Our target is S-adenosylmethionine decarboxylase from Acidaminococcus, or possibly one domain of it: MIGEGTQIALDMYRCVETVIQDPIQIETILKECMDRFSVEALHFYLDEDPDEGSLVFTVPVKGGHIILRVCERFGYAGLDIMNMNGDFIPEELGIAIRKEIGPDQSKMTVIKRGDFGNIQDMKPRRQKMVKPMRRAKNAGVKLKNFMLKK

We start from this 78-residue minibinder: SSSFDVRLEIDIYTDGDGQLAYEIRVYIDDEEVEVTYVSDSDDVFVSYEIDGDNVTIYIYDYDNDRVTVYTFPFDRDR

The two are predicted to dock like this:
């Protein structure tokens, strides 16, 4: 049995300069690779991190997300892909994107996600019932003493 | 019903002969199994399976129509 969800973190080093300097080409790579694996974006965001000089592509998808951070001056691209519903394989999408980004070296980490240990972990924790304050007078005294010690 | 921290890491780089080296590691808590796979292909998919006291690593080399399989024992007791 395959696990419920998969996440990858893909670090790409010494990426092709002409690719990572061009946000339009990066957007095209992401969209064409996603189309190849039938991954539909719910939204497609591009942000710039002015303090780092990085571009951040954020693509929520059904059951997960794709996030790509590119720092042109370091030749670095970091890709995060998570899919909780199993309708595509994050590793395969990551491999396809890596081929187009063209790093000289890369590292892919693959993690299982949403692996519930038992049935009681599959529901929200209910708010604990708070017993009525039988010592409201004592609670007021404690707060008053705390403030006077200042 | 033991809880494990399991992850797969793959370091990918060009070796001295101009081929791609895939250094594949599976960590199971503090234990590690490792293989290296070398190929001219940049389209290699790796998966693993843990069954009992064994971990099996599957290496799919799509460009060369090859699947390579390694099985390692590991110690469930620390």
């Amino acid at each position: 049995m395959i696990g419920e969800g998969t996440q990858i973190a893909l670090d790409m080093y010494r990426c092709v300069e002409t690719v990572i300097q061009d946000p339009i080409q990066i957007e095209t790579i992401l969209k064409e690779c996603m189309d190849r694996f039938s991954v539909e974006a719910l939204h497609f965001y591009l942000d710039e991190d002015p303090d780092e000089g990085s571009l951040v592509f954020t693509v929520p998808v059904k059951g997960g997300h794709i996030i790509l951070r590119v720092c042109e001056r370091f030749g670095y691209a970091g890709l995060d892909i998570m899919n909780m519903n199993g309708d595509f394989i994050p590793e395969e999408l990551g491999i396809a994107i890596r081929k187009e980004i063209g790093p000289d070296q890369s590292k892919m980490t693959v993690i299982k996600r949403g692996d519930f240990g038992n049935i009681q972990d599959m529901k929200p924790r209910r708010q604990k019932m708070v017993k009525p304050m039988r010592r409201a007078k004592n609670a007021g005294v404690k707060l008053k003493n705390f403030m006077l010690k200042k | 019903s033991s809880s494990f921290d399991v992850r797969l890491e793959i370091d990918i780089y060009t070796d001295g002969d101009g081929q791609l080296a895939y250094e594949i590691r599976v960590y199971i808590d503090d234990e590690e199994v490792e293989v290296t796979y070398v190929s001219d292909s940049d389209d290699v998919f790796v998966s693993y399976e843990i069954d009992g006291d064994n971990v099996t690593i599957y290496i799919y080399d799509y460009d060369n129509d090859r699947v390579t399989v390694y099985t390692f024992p590991f110690d469930r007791d620390r």

The site pairs a target strand with a nearby helix. The binder's first strand lies along the target's, with backbone hydrogen bonds from binder L8, I10 and I12 to target V110, M108 and S106, respectively. Binder E9 forms a salt bridge with target K107, while binder D42 and F45 meet the helix.

Every structure and outcome here is computed, a prediction of binding rather than a measurement. Each design makes two swaps in the binder, starting from the best design so far, and is compared with it.

We begin with D11→W and V44→W. D11 rests against target K107, and V44 grazes target I95. This design underperforms badly in silico, and it has no reliable placement on the target. Two bulky indoles may be hard to accommodate, or losing an acid beside the lysine may matter.

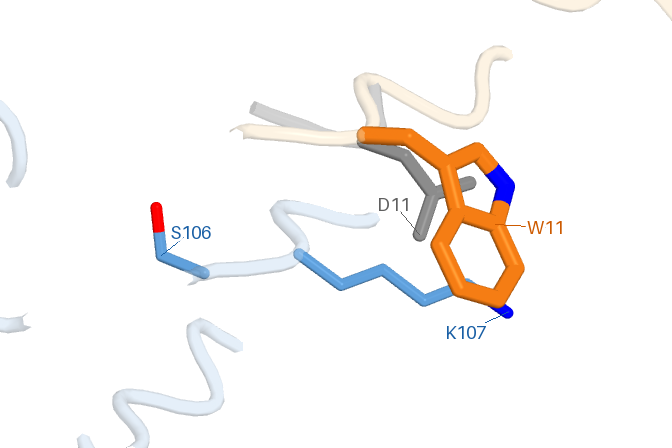
D11→W is overlaid on the earlier pose near target S106 and K107, with the old side chain gray, the new one orange and target residues blue. Here and below, any dashes link polar atoms that lie close in one sampled model; the text counts only contacts that most of the models share.

Next come I10→A and F45→I. I10 pairs its backbone with target M108, while F45 lies across target I89, E91, E92 and I95. The design comes out far behind in the prediction, leaving no trustworthy contacts to inspect. Alanine may weaken the pairing strand, and isoleucine may fit the helix poorly, but we cannot separate the two.

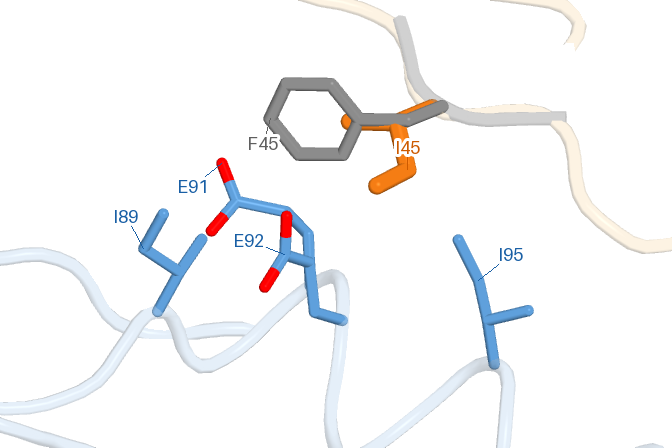
F45→I is overlaid on the earlier pose, with target I89, E91, E92 and I95.

Now take E9→R and V44→A. E9 touches target T109 as well as bridging to K107, and V44 sits at the fringe of target I95. In silico, the pair underperforms by a wide margin, and its position is uncertain. Putting a positive charge next to the target's lysine is a plausible cause, although the alanine could contribute.

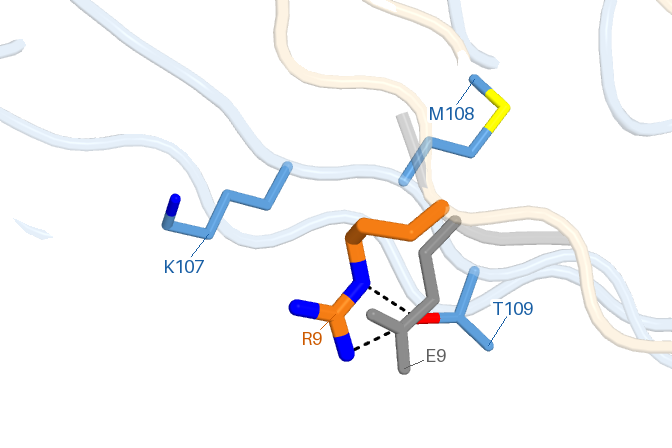
E9→R appears with target K107, M108 and T109.

The next design combines I12→N with D42→R. I12 pairs with the backbone of target S106; D42, in a loop, has a backbone hydrogen bond with target R98 and leans against K99. The prediction puts it far behind, without a convincing complex. Arginine may be repelled by those two basic residues, and asparagine generally suits a strand less well than isoleucine.

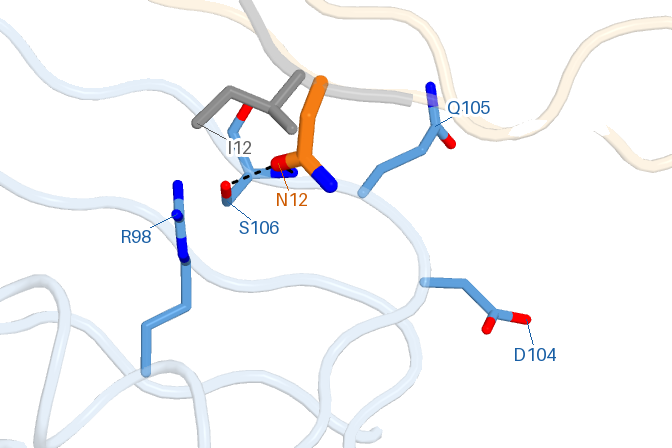
I12→N is shown beside target R98, D104, Q105 and S106.

What about I10→V and I12→T? These isoleucines make the backbone bonds to target M108 and S106. The design underperforms heavily in silico, and no dependable pose emerges. Both replacements keep a beta-branched shape and the same backbone groups, which suggests that side-chain size or hydrophobicity matters at one or both positions.

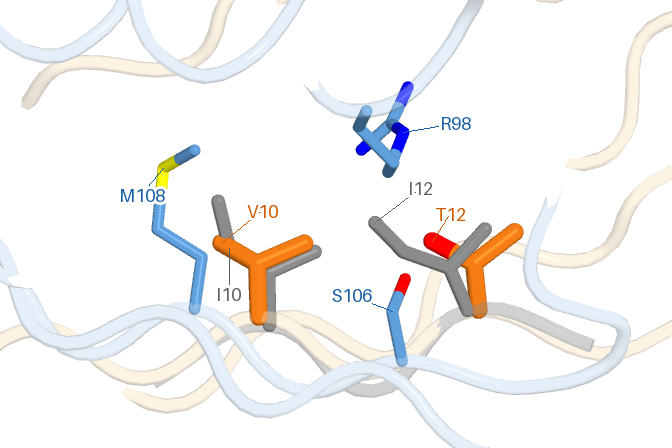
I10→V and I12→T are overlaid on the earlier pose, with target R98, S106 and M108.

We turn to D43→N and F45→L. D43 lightly brushes target I95 and K99, and F45 covers the target patch of I89, E91, E92 and I95. This design comes out ahead in the prediction and becomes the best design so far, so both swaps carry forward.

N43 still grazes target I95, and L45 keeps target E91, E92 and I95 while giving up I89. Elsewhere, binder Y62 gains a hydrogen bond to target E92, and binder R7 meets target T109. A smaller hydrophobic residue may let the surfaces settle together, though removing the charge at 43 could also be responsible.

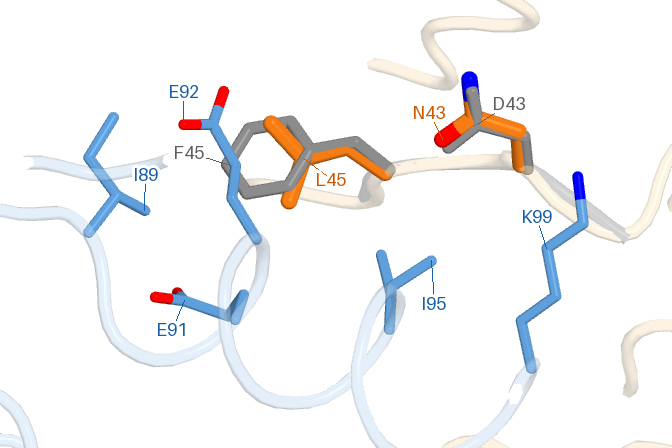
F45→L and D43→N appear with target I89, E91, E92, I95 and K99.

From there we try E9→V and N43→F. E9 holds the salt bridge to target K107, whereas N43 only skims target I95. The result falls far behind in the prediction, with no clear docking arrangement. Valine cannot form that bridge, and a large aromatic group may be awkward in the loop.

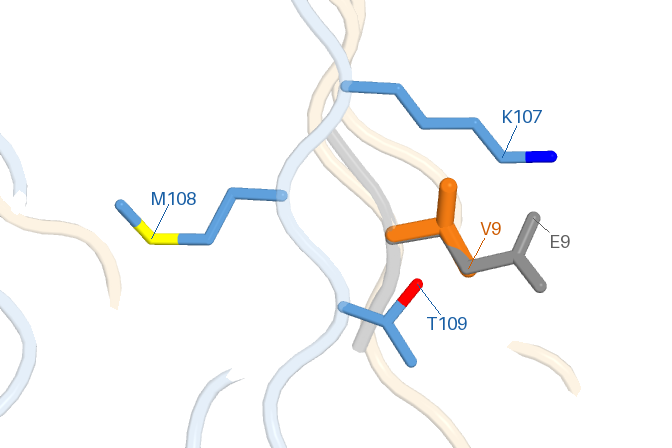
E9→V is drawn with target K107, M108 and T109.

Consider S1→A with E9→M. S1 makes glancing contact with target D115 and G117, and E9 engages target K107 and T109. This design underperforms in silico. A1 has no lasting target contact, and M9 still touches K107 but loses the salt bridge and T109. Binder R25 also ceases to sit near the like-charged K107, without rescuing the design. Methionine probably replaces some of glutamate's packing while leaving the lysine without its charge partner.

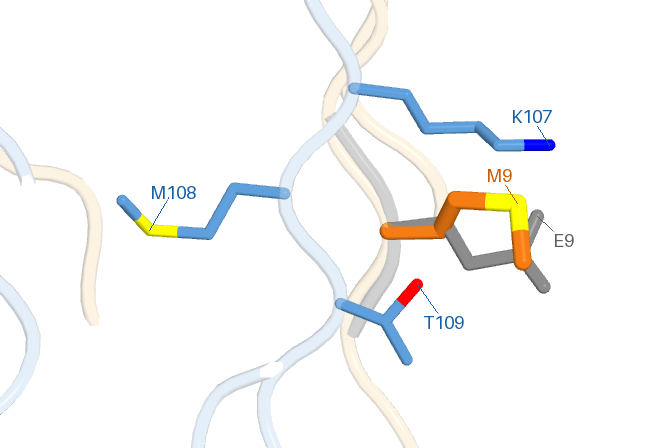
E9→M is shown with target K107, M108 and T109, the old binder overlaid on the new pose.

Next are L8→H and D42→I. L8 both touches target V110 and pairs with its backbone, while D42 meets target R98 and K99. We see a large underperformance in silico, and the binder cannot be placed with confidence. Each swap looks like a chemical mismatch: a polar ring beside a valine, and a hydrocarbon replacing an acid beside basic residues.

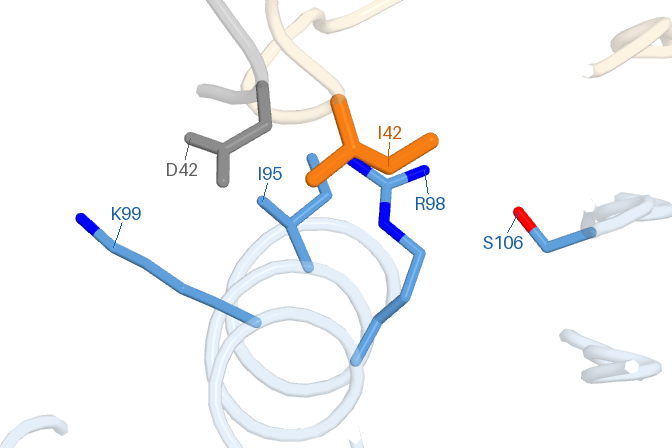
D42→I is overlaid on the earlier pose, with target I95, R98, K99 and S106.

Now we have S1→T and Y22→L. S1 brushes target D115 and G117, and Y22, on the second strand, just reaches target R98. The design comes out far behind in the prediction, with its pose unresolved. Such faint contacts do not explain the drop; perhaps the tyrosine supports the binder's own fold.

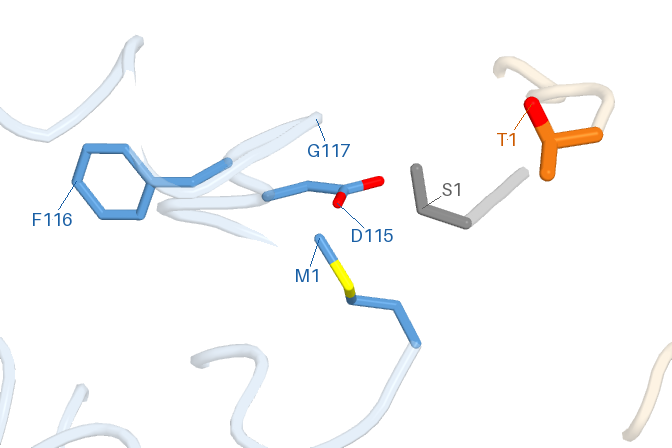
S1→T is overlaid on the earlier pose, with target M1, D115, F116 and G117.

Another design pairs S1→D with Y70→F. S1 lies at the edge of target D115 and G117, and Y70, on the sixth strand, has no regular partner on the target. The prediction is essentially level, and neither swap is kept. Neither new residue makes a persistent contact. Serine therefore looks dispensable at position 1, which casts more suspicion on E9→M and Y22→L earlier.

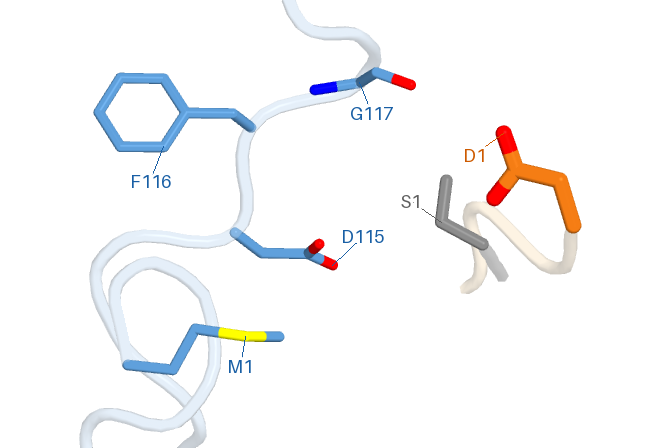
S1→D appears with target M1, D115, F116 and G117.

We move to the neighbouring swaps D42→E and N43→R. D42 has its backbone hydrogen bond with target R98 and touches K99, while N43 grazes target I95. This design underperforms severely in silico. E42 stays against K99 but loses the bond, and R43 finds no stable partner. Binder L45 also loses target I95, and binder Y62 loses its bond to target E92. Altering this loop seems to unsettle the contacts along the helix, even with the charge at 42 preserved.

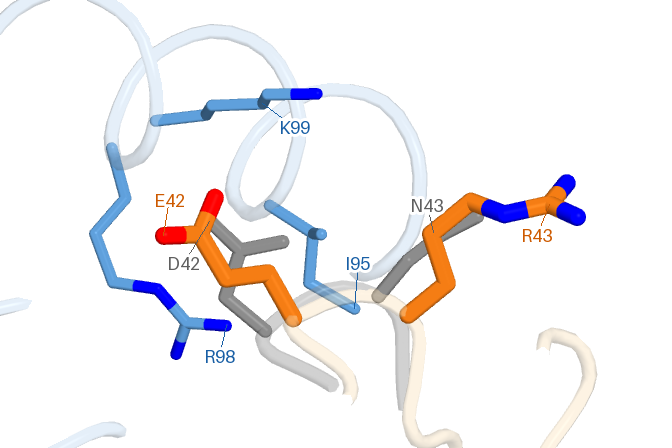
D42→E and N43→R are drawn with target I95, R98 and K99.

Then come S3→K and I12→L. S3 has no consistent target contact, and I12 pairs with the backbone of target S106. In silico this outperforms the best design so far and takes its place, with both swaps retained.

K3 now forms a salt bridge with target D115. L12 keeps the backbone bond and also nestles against target R98. Lysine has the reach and charge that serine lacks, and leucine's different branching may suit the arginine's long side chain. Either or both could account for the gain.

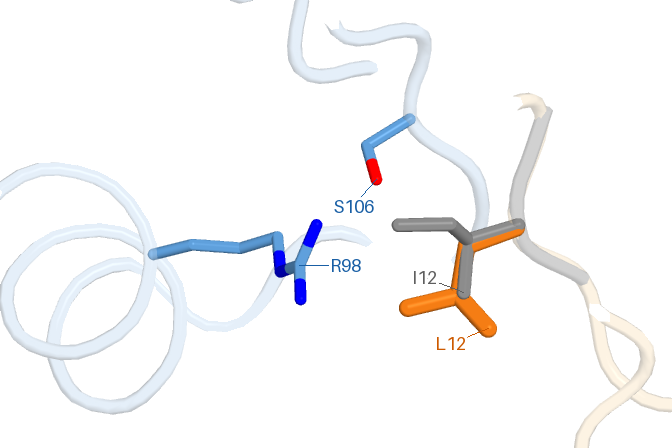
I12→L is shown with target R98 and S106.

On that background we try A21→V and D40→N, in the second strand and a loop. Neither original residue is in steady touch with the target. The prediction hardly moves, so these swaps are left behind. The replacements also stay off the interface, and binder L12 loses its contact with target R98, suggesting that this contact is not essential.

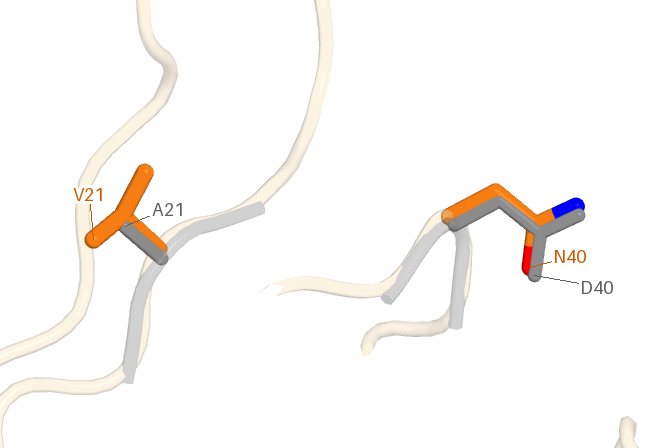
A21→V and D40→N are shown, with no target residue near enough to draw.

Now A21→V is paired with V6→T. V6 skims target I111, while A21 has no regular contact. The design holds even in silico and is not adopted. Neither new residue engages the target, and the salt bridge from binder K3 to target D115 disappears. That bridge, too, seems unlikely to explain the earlier gain by itself.

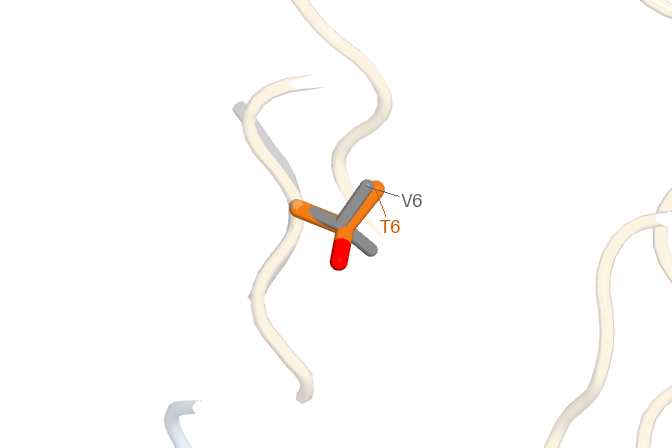
V6→T is shown with the old binder overlaid on the new pose and no target residue within drawing range.

Take V38→I and S47→T, on the third and fourth strands, where neither residue has a lasting target contact. The prediction comes out about the same, and the best design so far stands. Each swap adds a methyl group without creating a contact, which probably explains the tolerance.

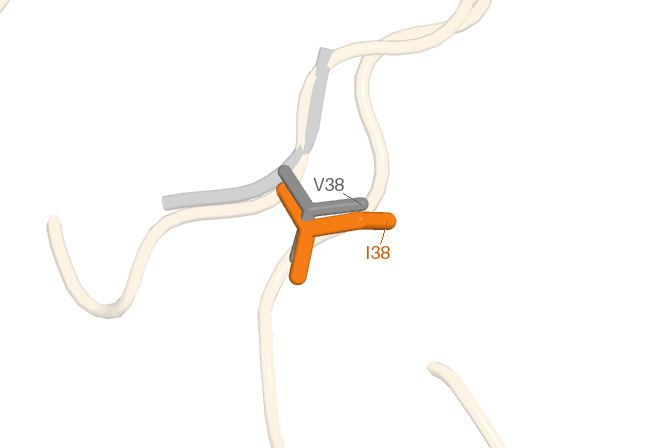
V38→I appears with no target residue close enough to include.

We come to R7→M and L8→F. R7 lies against target T109 and I111, and L8 holds target V110 through packing and backbone pairing. The design underperforms sharply in silico, with no credible bound arrangement. Phenylalanine may crowd the paired strands, or methionine may fail to replace the arginine's contacts.

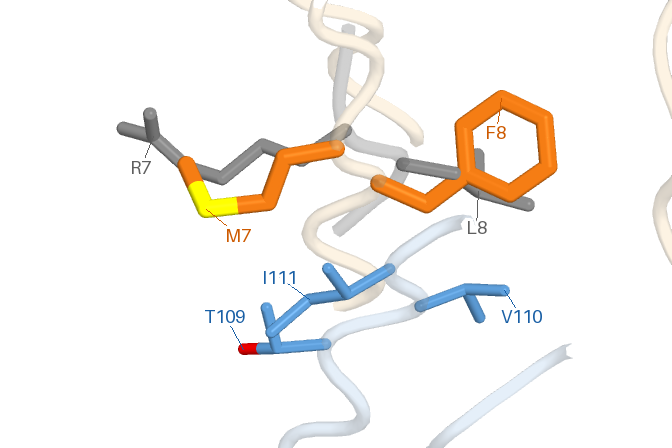
R7→M and L8→F are drawn with target T109, V110 and I111.

The best design overall, which comes out ahead of the start in the prediction, carries S3→K, I12→L, D43→N and F45→L: SSKFDVRLEIDLYTDGDGQLAYEIRVYIDDEEVEVTYVSDSDNVLVSYEIDGDNVTIYIYDYDNDRVTVYTFPFDRDR

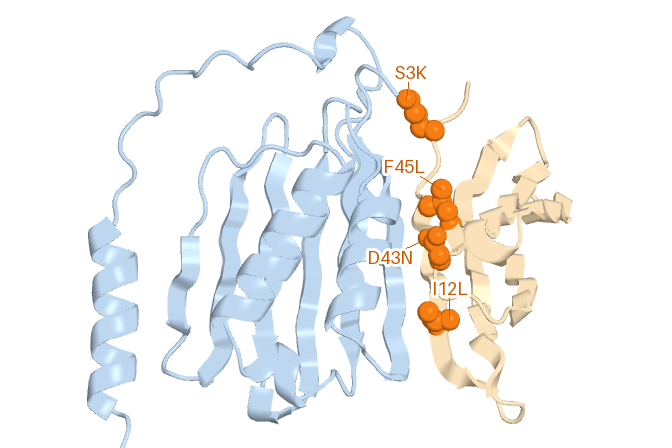
The whole final complex shows the target in pale blue and the binder in pale orange, with side chains that differ from the start as orange spheres.

So what does this target want? The predictions favor a binder strand paired with target S106, M108 and V110, carrying substantial aliphatic side chains: L8, I10 and L12. Between them they favor glutamate at binder position 9, facing target K107, since every design that replaces it falls behind. In the confidently modelled final interface, binder D11 also meets K107, binder R7 meets target T109 and I111, and binder Y13 meets target Q105.

Against the helix, they favor the short acid D42 beside target R98 and K99, the small neutral N43, and L45 against target E91 and E92, with binder Y62 hydrogen bonding to E92. Binder K3 suits target D115, although its salt bridge appears optional. Because all swaps come in pairs, these individual preferences remain inferences.

The predictions argue against small or polar residues at binder positions 10 and 12, rings at 8, bulky residues at 11, 43 and 44, and replacing D42, even with glutamate. Y22 is also safer kept. Modest swaps away from the interface change little, but at the interface, even leucine and isoleucine should not be assumed interchangeable.